Client: My target is Streptobacillus dihydrofolate reductase: MIHIVVAVGENNEIGKDNKMLWHNSEELRFFRKLTLNHKIVMGKNTYLSIGRPLDLRENIVISTTLEENEDIYVLRNIDKILEKYVDSDEIIYVIGGENIYKQFLKYTEKIYLSKIDGKFPDADRYFPSINYDEYSTEVVNYNTFKLYIYTRRKDE

The starting binder is: LQYIKDAEEIVEELSSIAKRLMKIVKELNSAGKLNDAKVVLDIYFEVDLAQNQLSMLVVELKDEQ

Predicted starting complex, target first:
Amino acid sequence: MIHIVVAVGENNEIGKDNKMLWHNSEELRFFRKLTLNHKIVMGKNTYLSIGRPLDLRENIVISTTLEENEDIYVLRNIDKILEKYVDSDEIIYVIGGENIYKQFLKYTEKIYLSKIDGKFPDADRYFPSINYDEYSTEVVNYNTFKLYIYTRRKDE
Amino acid sequence: LQYIKDAEEIVEELSSIAKRLMKIVKELNSAGKLNDAKVVLDIYFEVDLAQNQLSMLVVELKDEQ
């Protein structure tokens, strides 16, 4: 099963020049708890922006240019992820950026969307629009953000 | 700049400490000391969070040069 995890500003902002637009310790703690001991999938620019592999996770980077090393697995595209995980009971988390989210969205069973208070007009990266009719929605209130959990509706 | 190198080294030290804490959590769980494991797990996340925040700051500082 493919899950997305993303933090967005009020206008679906996710970044500027491959940098995060905010610092929110509570949301970061949620993200790290959710993904601990799982496989995570990201684009090259997201990998570079976090500065290092996330410990205690299997780091998979989608890139045509980056070389594999002892800390990361590199795939040239998403096809192997789709083949292995779309119908699997094993959960894999997609953690960004914009292009990677766009590629995975239609295959995603669940989306964890943290909405951060504030507008970030300097943003140049956004989370793609979703068709909310395809999802059931749960809202969880944290002290500093709201979590929206979108679960794909199954066909009848 | 030296403070950027110092911060990078601190990031790696925090990472090492966090991994050692997680090893302790696993050992406590295996010993049936579940409440003690929860206490150490909470400490693990504080260290892990600090490491991640400093790592992101280091990336930003390097980009400002």

How does it sit?

Consultant: Every structure and outcome here is a computational prediction, and none comes from an assay. Binder helix 1 meets the target loop carrying R52, D55 and L56. Helix 2 runs along target L28 and R32 and reaches toward M20 and S49. We'll call the best design so far the template, and compare each mutant with it.

Client: How does changing the binder by Y44F and F45A affect recognition?

Consultant: Predicted recognition suffers. In the template, Y44 rests on target L56, and F45 on target R29, K33 and L36. The mutant loses a hydroxyl and a ring, and has no reliable pose to show which matters.

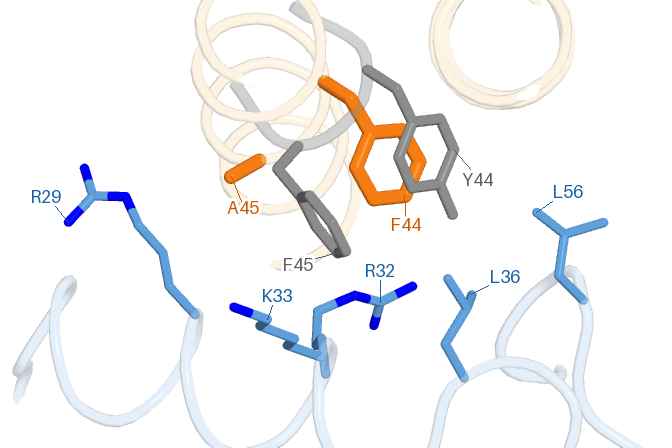
F45A and Y44F near target R29, K33, L36 and L56, with old side chains gray, new ones orange and target residues blue. In every panel, a dashed line is a polar contact in that particular model; the description keeps to bonds found in a majority of the models.

Client: Good or bad for binding: L49I?

Consultant: Good, by prediction, so it becomes the template. Leucine touches target L28, while isoleucine also reaches S25 and R29. Branching nearer the backbone probably fits this helix face better while staying hydrophobic.

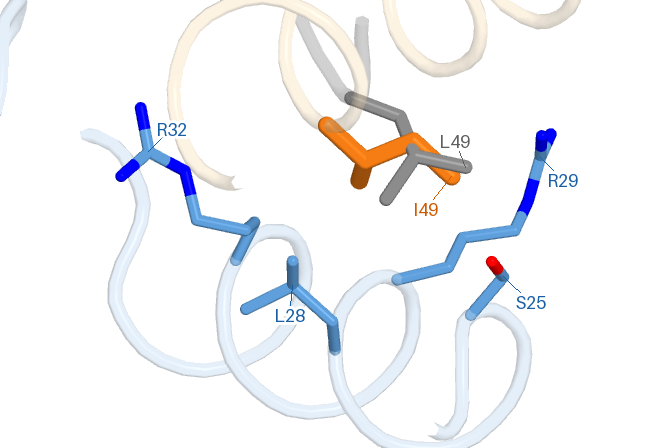
L49I beside target S25, L28 and R29.

Client: Does K19S with Y44A and E46N beat the template?

Consultant: No, it is predicted to bind far more poorly. Binder K19 and E46 form salt bridges with target D55 and R29, and Y44 covers target L56. Both charges and the ring go together, and no convincing pose remains.

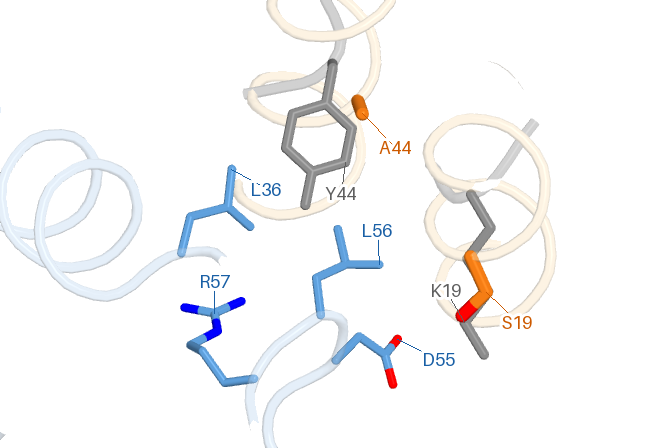
Y44A and K19S near target D55 and L56.

Client: What do I49E and N52H do to recognition?

Consultant: Modelled recognition falls sharply, with no dependable pose. Both template residues lie against target L28. A charge and a rigid ring may suit that greasy surface poorly, though either could be responsible.

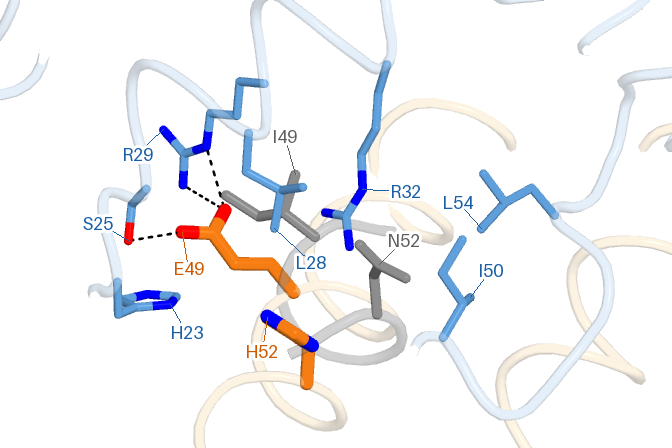
I49E and N52H around target L28, R29 and R32.

Client: Are E46D, V59P and E60D good or bad together?

Consultant: Bad for predicted binding. D46 keeps the salt bridge to target R29, and D60 forms one with target K19. But proline gives up valine's contact with target S49, and hydrogen bonds to target S25 and I50 disappear. It may distort helix 2.

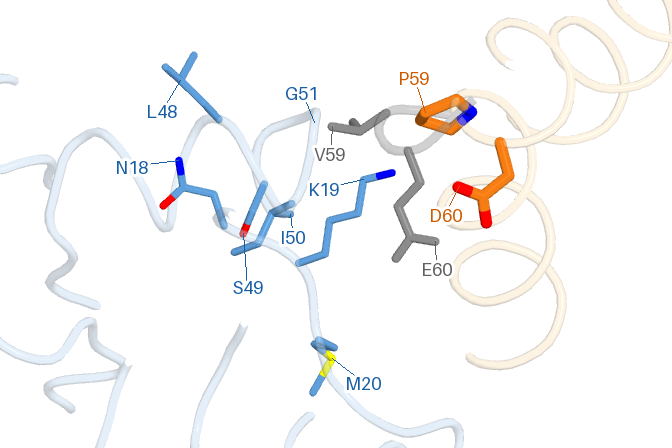
V59P and E60D near target K19 and S49.

Client: Is the F45Y, D48E mutant a better binder?

Consultant: No, it is expected to be much poorer. F45 lies on target R29, R32 and K33, and D48 pairs with R32. Slightly larger side chains may crowd that patch, but the pose is too uncertain to tell.

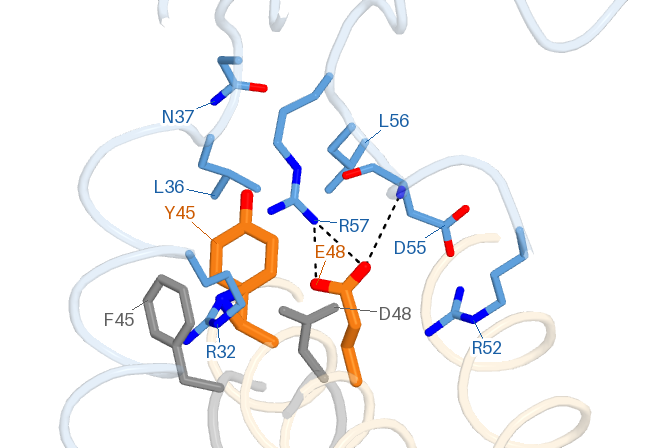
F45Y and D48E near target R32 and L36.

Client: How does recognition respond to N52Q and D63Y?

Consultant: It improves in the model, and both changes carry forward. Q52 keeps asparagine's packing on target L28 and R32, and adds hydrogen bonds to R32 and the I50 backbone, plausibly through its longer reach. Position 63 has no lasting contact before or after, though I can't exclude a contribution.

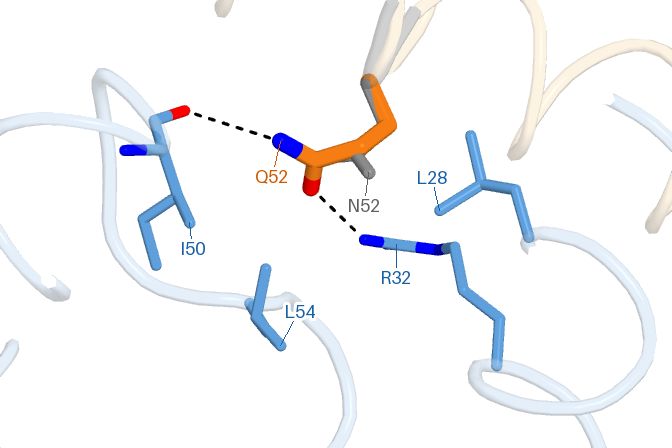
N52Q among target L28, R32 and I50.

Client: Good or bad: E12K, E46D and V59Y?

Consultant: Very bad, the prediction says, and no clear pose emerges. E12K reverses a charge paired with target R52, E46D shortens the partner of target R29, and V59Y puts a large ring where valine meets target S49. Repulsion or crowding could explain it.

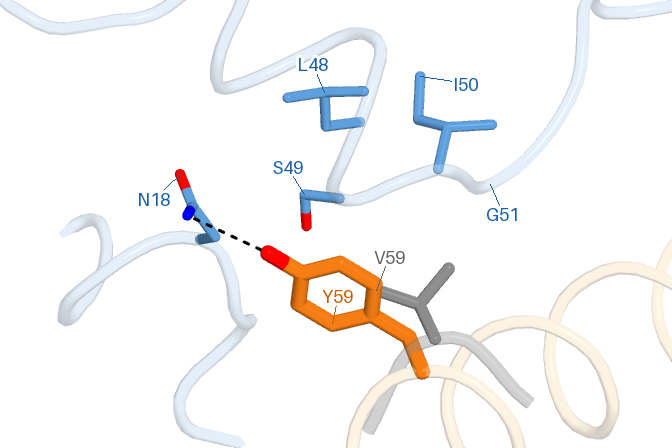
V59Y beside target N18 and S49.

Client: Does F45D with D48A and E60Q make a better binder?

Consultant: Yes, a better predicted binder, and our new template. D45 gives up the ring's packing on target R29 and K33 but takes over the R32 salt bridge from position 48, where alanine only grazes the target. Q60 still touches target K19 and adds a hydrogen bond to the M20 backbone. Target D55 loses binder S15 and K19 but gains a hydrogen bond from Y44. The credit belongs to the set.

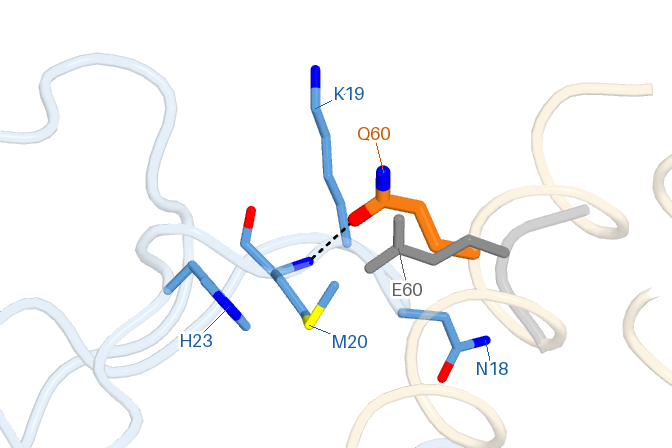
E60Q beside target K19 and M20.

Client: What happens to recognition with Y44F, E46R and A48N?

Consultant: It drops steeply in the prediction, leaving no trustworthy pose. F44 lacks the hydroxyl that bonds to target D55, R46 turns a salt bridge with target R29 into likely repulsion, and N48 adds bulk near target R32.

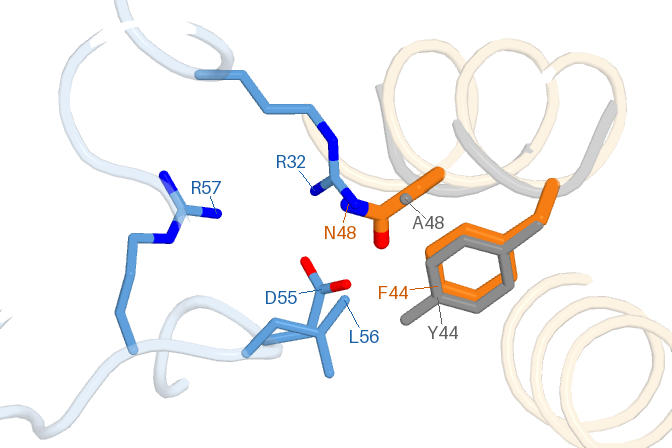
Y44F and A48N, laid onto the template's pose, near target R32, D55 and L56.

Client: Are S55W and V59D good for binding?

Consultant: They are predicted to be very bad. Tryptophan spreads over target S49, I50 and G51 but loses serine's hydrogen bond to the I50 backbone. D59 leaves target S49 to pair with target K19. Contacts with target H23 and L54 also vanish, so the bulky ring may be displacing the helix.

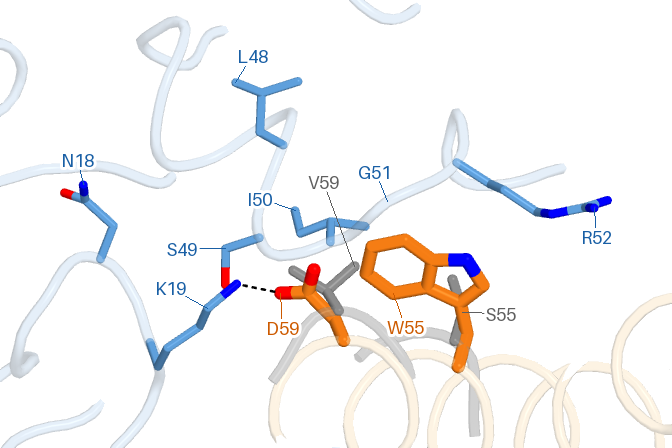
S55W and V59D near target K19, S49, I50 and G51.

Client: Is the A18M, Q53E mutant better than the template?

Consultant: Yes, computed binding is better, so we keep both. Methionine reaches target D55, which alanine doesn't. E53 preserves glutamine's hydrogen bonds to target H23 and S25 and its packing on H23 and L28. Added packing or stronger acceptance of those bonds could account for the gain.

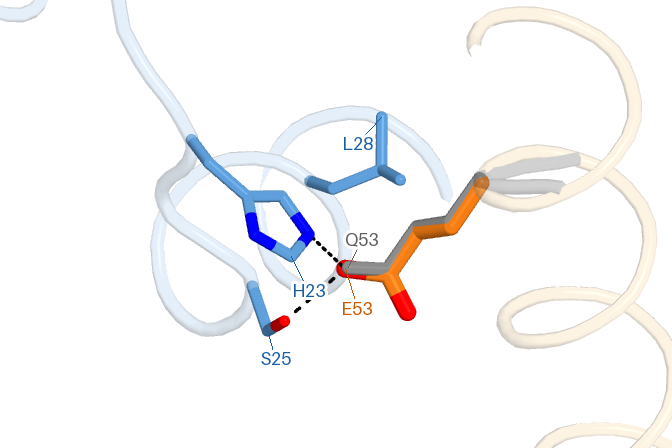
Q53E beside target H23, S25 and L28.

Client: How do M18H and L57F affect recognition?

Consultant: Predicted recognition suffers. Histidine loses methionine's contact with target D55, and phenylalanine merely brushes target M20, where leucine packs. Binder E53 also loses its bond to target H23. Flexible aliphatic chains seem to fit better than rings here.

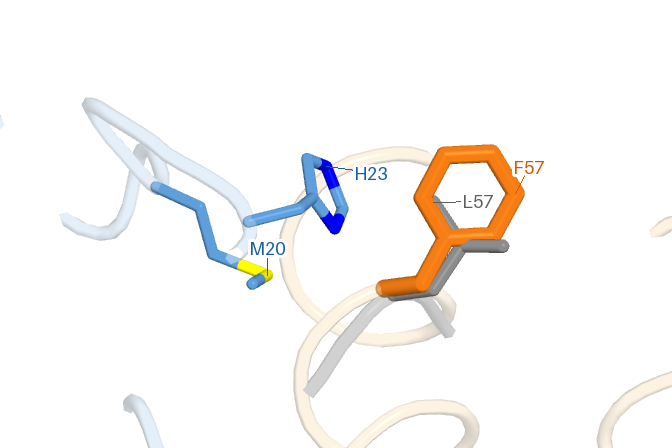
L57F beside target M20 and H23.

Client: Good or bad: Y44L, A48P and M56L?

Consultant: Very bad in the model. L44 loses tyrosine's hold on target D55 and L56. Binder L56 keeps target M20 and I50 but misses L28, which methionine reaches. P48 touches target R32, yet the D45 salt bridge to it disappears, perhaps because proline disturbs the helix.

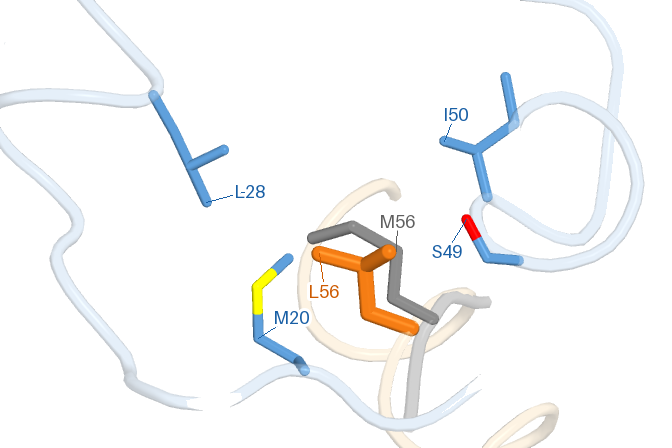
M56L among target M20, L28 and I50.

Client: Does E12D with E53S bind better?

Consultant: No, it is predicted to be on par, so the template stays. D12 still pairs with target R52, though other contacts to that arginine lapse. S53 keeps the hydrogen bond to target H23 but loses S25 and L28. Those contacts appear dispensable in this combination.

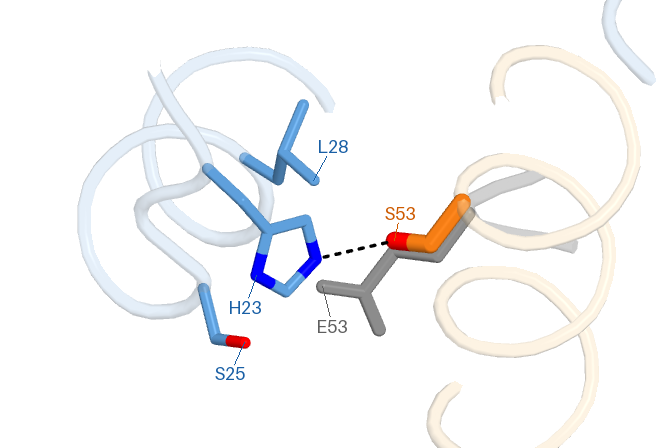
E53S near target H23, S25 and L28.

Client: What does S55T do to recognition?

Consultant: Modelled recognition is essentially the same, and we keep serine. Threonine loses the hydrogen bond to the target I50 backbone, but still touches R52 and adds G51. The extra packing may offset the loss.

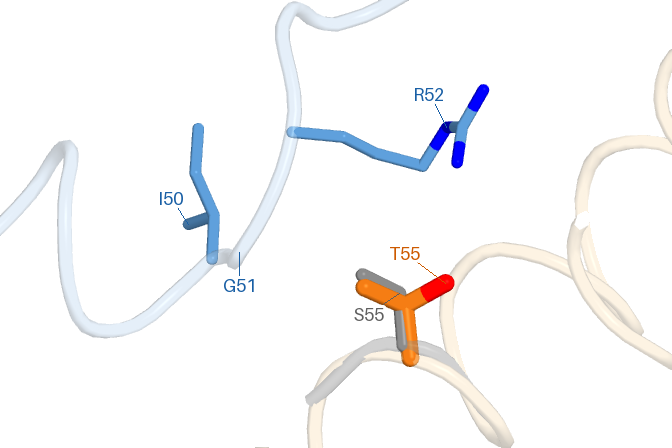
S55T beside target I50, G51 and R52.

Client: Are D45W and Q51V good or bad?

Consultant: Very bad for predicted binding. Tryptophan covers target R32, K33 and L36 but sacrifices the R32 salt bridge, while valine touches target R52 as glutamine does. The lost charge pair is a likely cause, although valine also favors helices less.

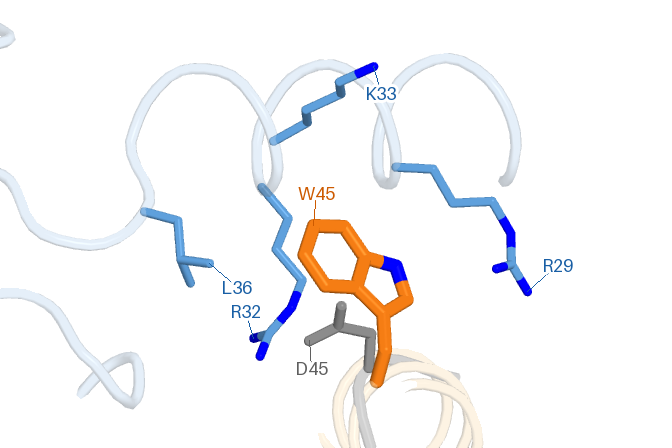
D45W against target R32, K33 and L36.

Client: Is V11L with E12Q a better binder?

Consultant: No, they are expected to be on par, and the template stands. V11 packs on target R52 and E12 forms a salt bridge with it, while neither replacement holds a contact. That suggests this end of helix 1 contributes little.

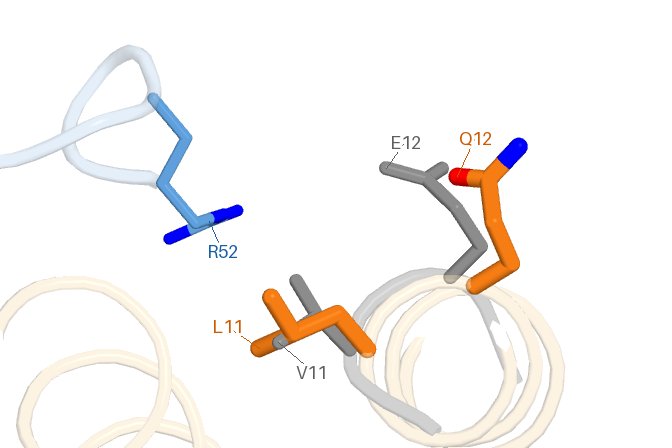
E12Q and V11L near target R52.

Client: Which design comes out best overall?

Consultant: The one carrying A18M, F45D, D48A, L49I, N52Q, Q53E, E60Q and D63Y. It has a confidently modelled interface and is predicted to bind far better than the start.

Its sequence is: LQYIKDAEEIVEELSSIMKRLMKIVKELNSAGKLNDAKVVLDIYDEVAIAQQELSMLVVQLKYEQ

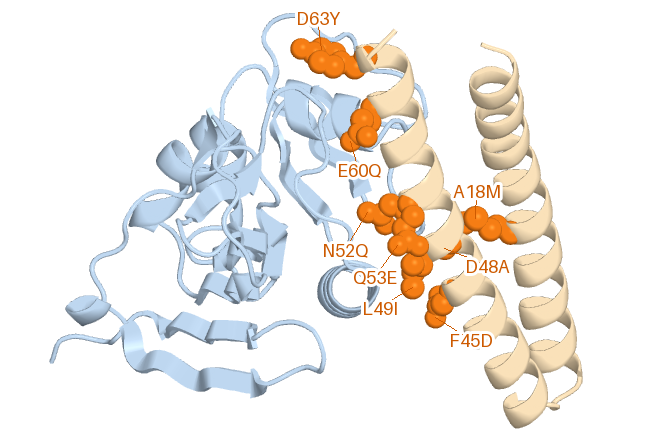
The final complex, with the target pale blue, the binder pale orange and side chains that differ from the start as orange spheres.

Client: So what does this target want from a binder?

Consultant: The predictions favor an interface carried mainly by helix 2, with an acid facing target R32, here D45 beside a small A48. They favor aliphatic binder residues: I49 on the target's R29 and R32 helix, M56 among target M20, L28 and I50, L57 on target M20, V59 at target S49, and M18 on target D55. Binder Y44 offers a hydroxyl to target D55 and a ring to target L56. Glutamine suits 52, near target L54, and 60, at the target M20 backbone. Position 53 takes a hydrogen-bonding partner for target H23, and 55 a small serine or threonine. Binder 11 and 12 look more forgiving.

The predictions argue against proline in helix 2, large rings at 55 and 59, losing the acid that pairs with target R32, and positive charges facing the target's arginines. Most of these preferences are inferred from changes made together, and only L49I and S55T are isolated.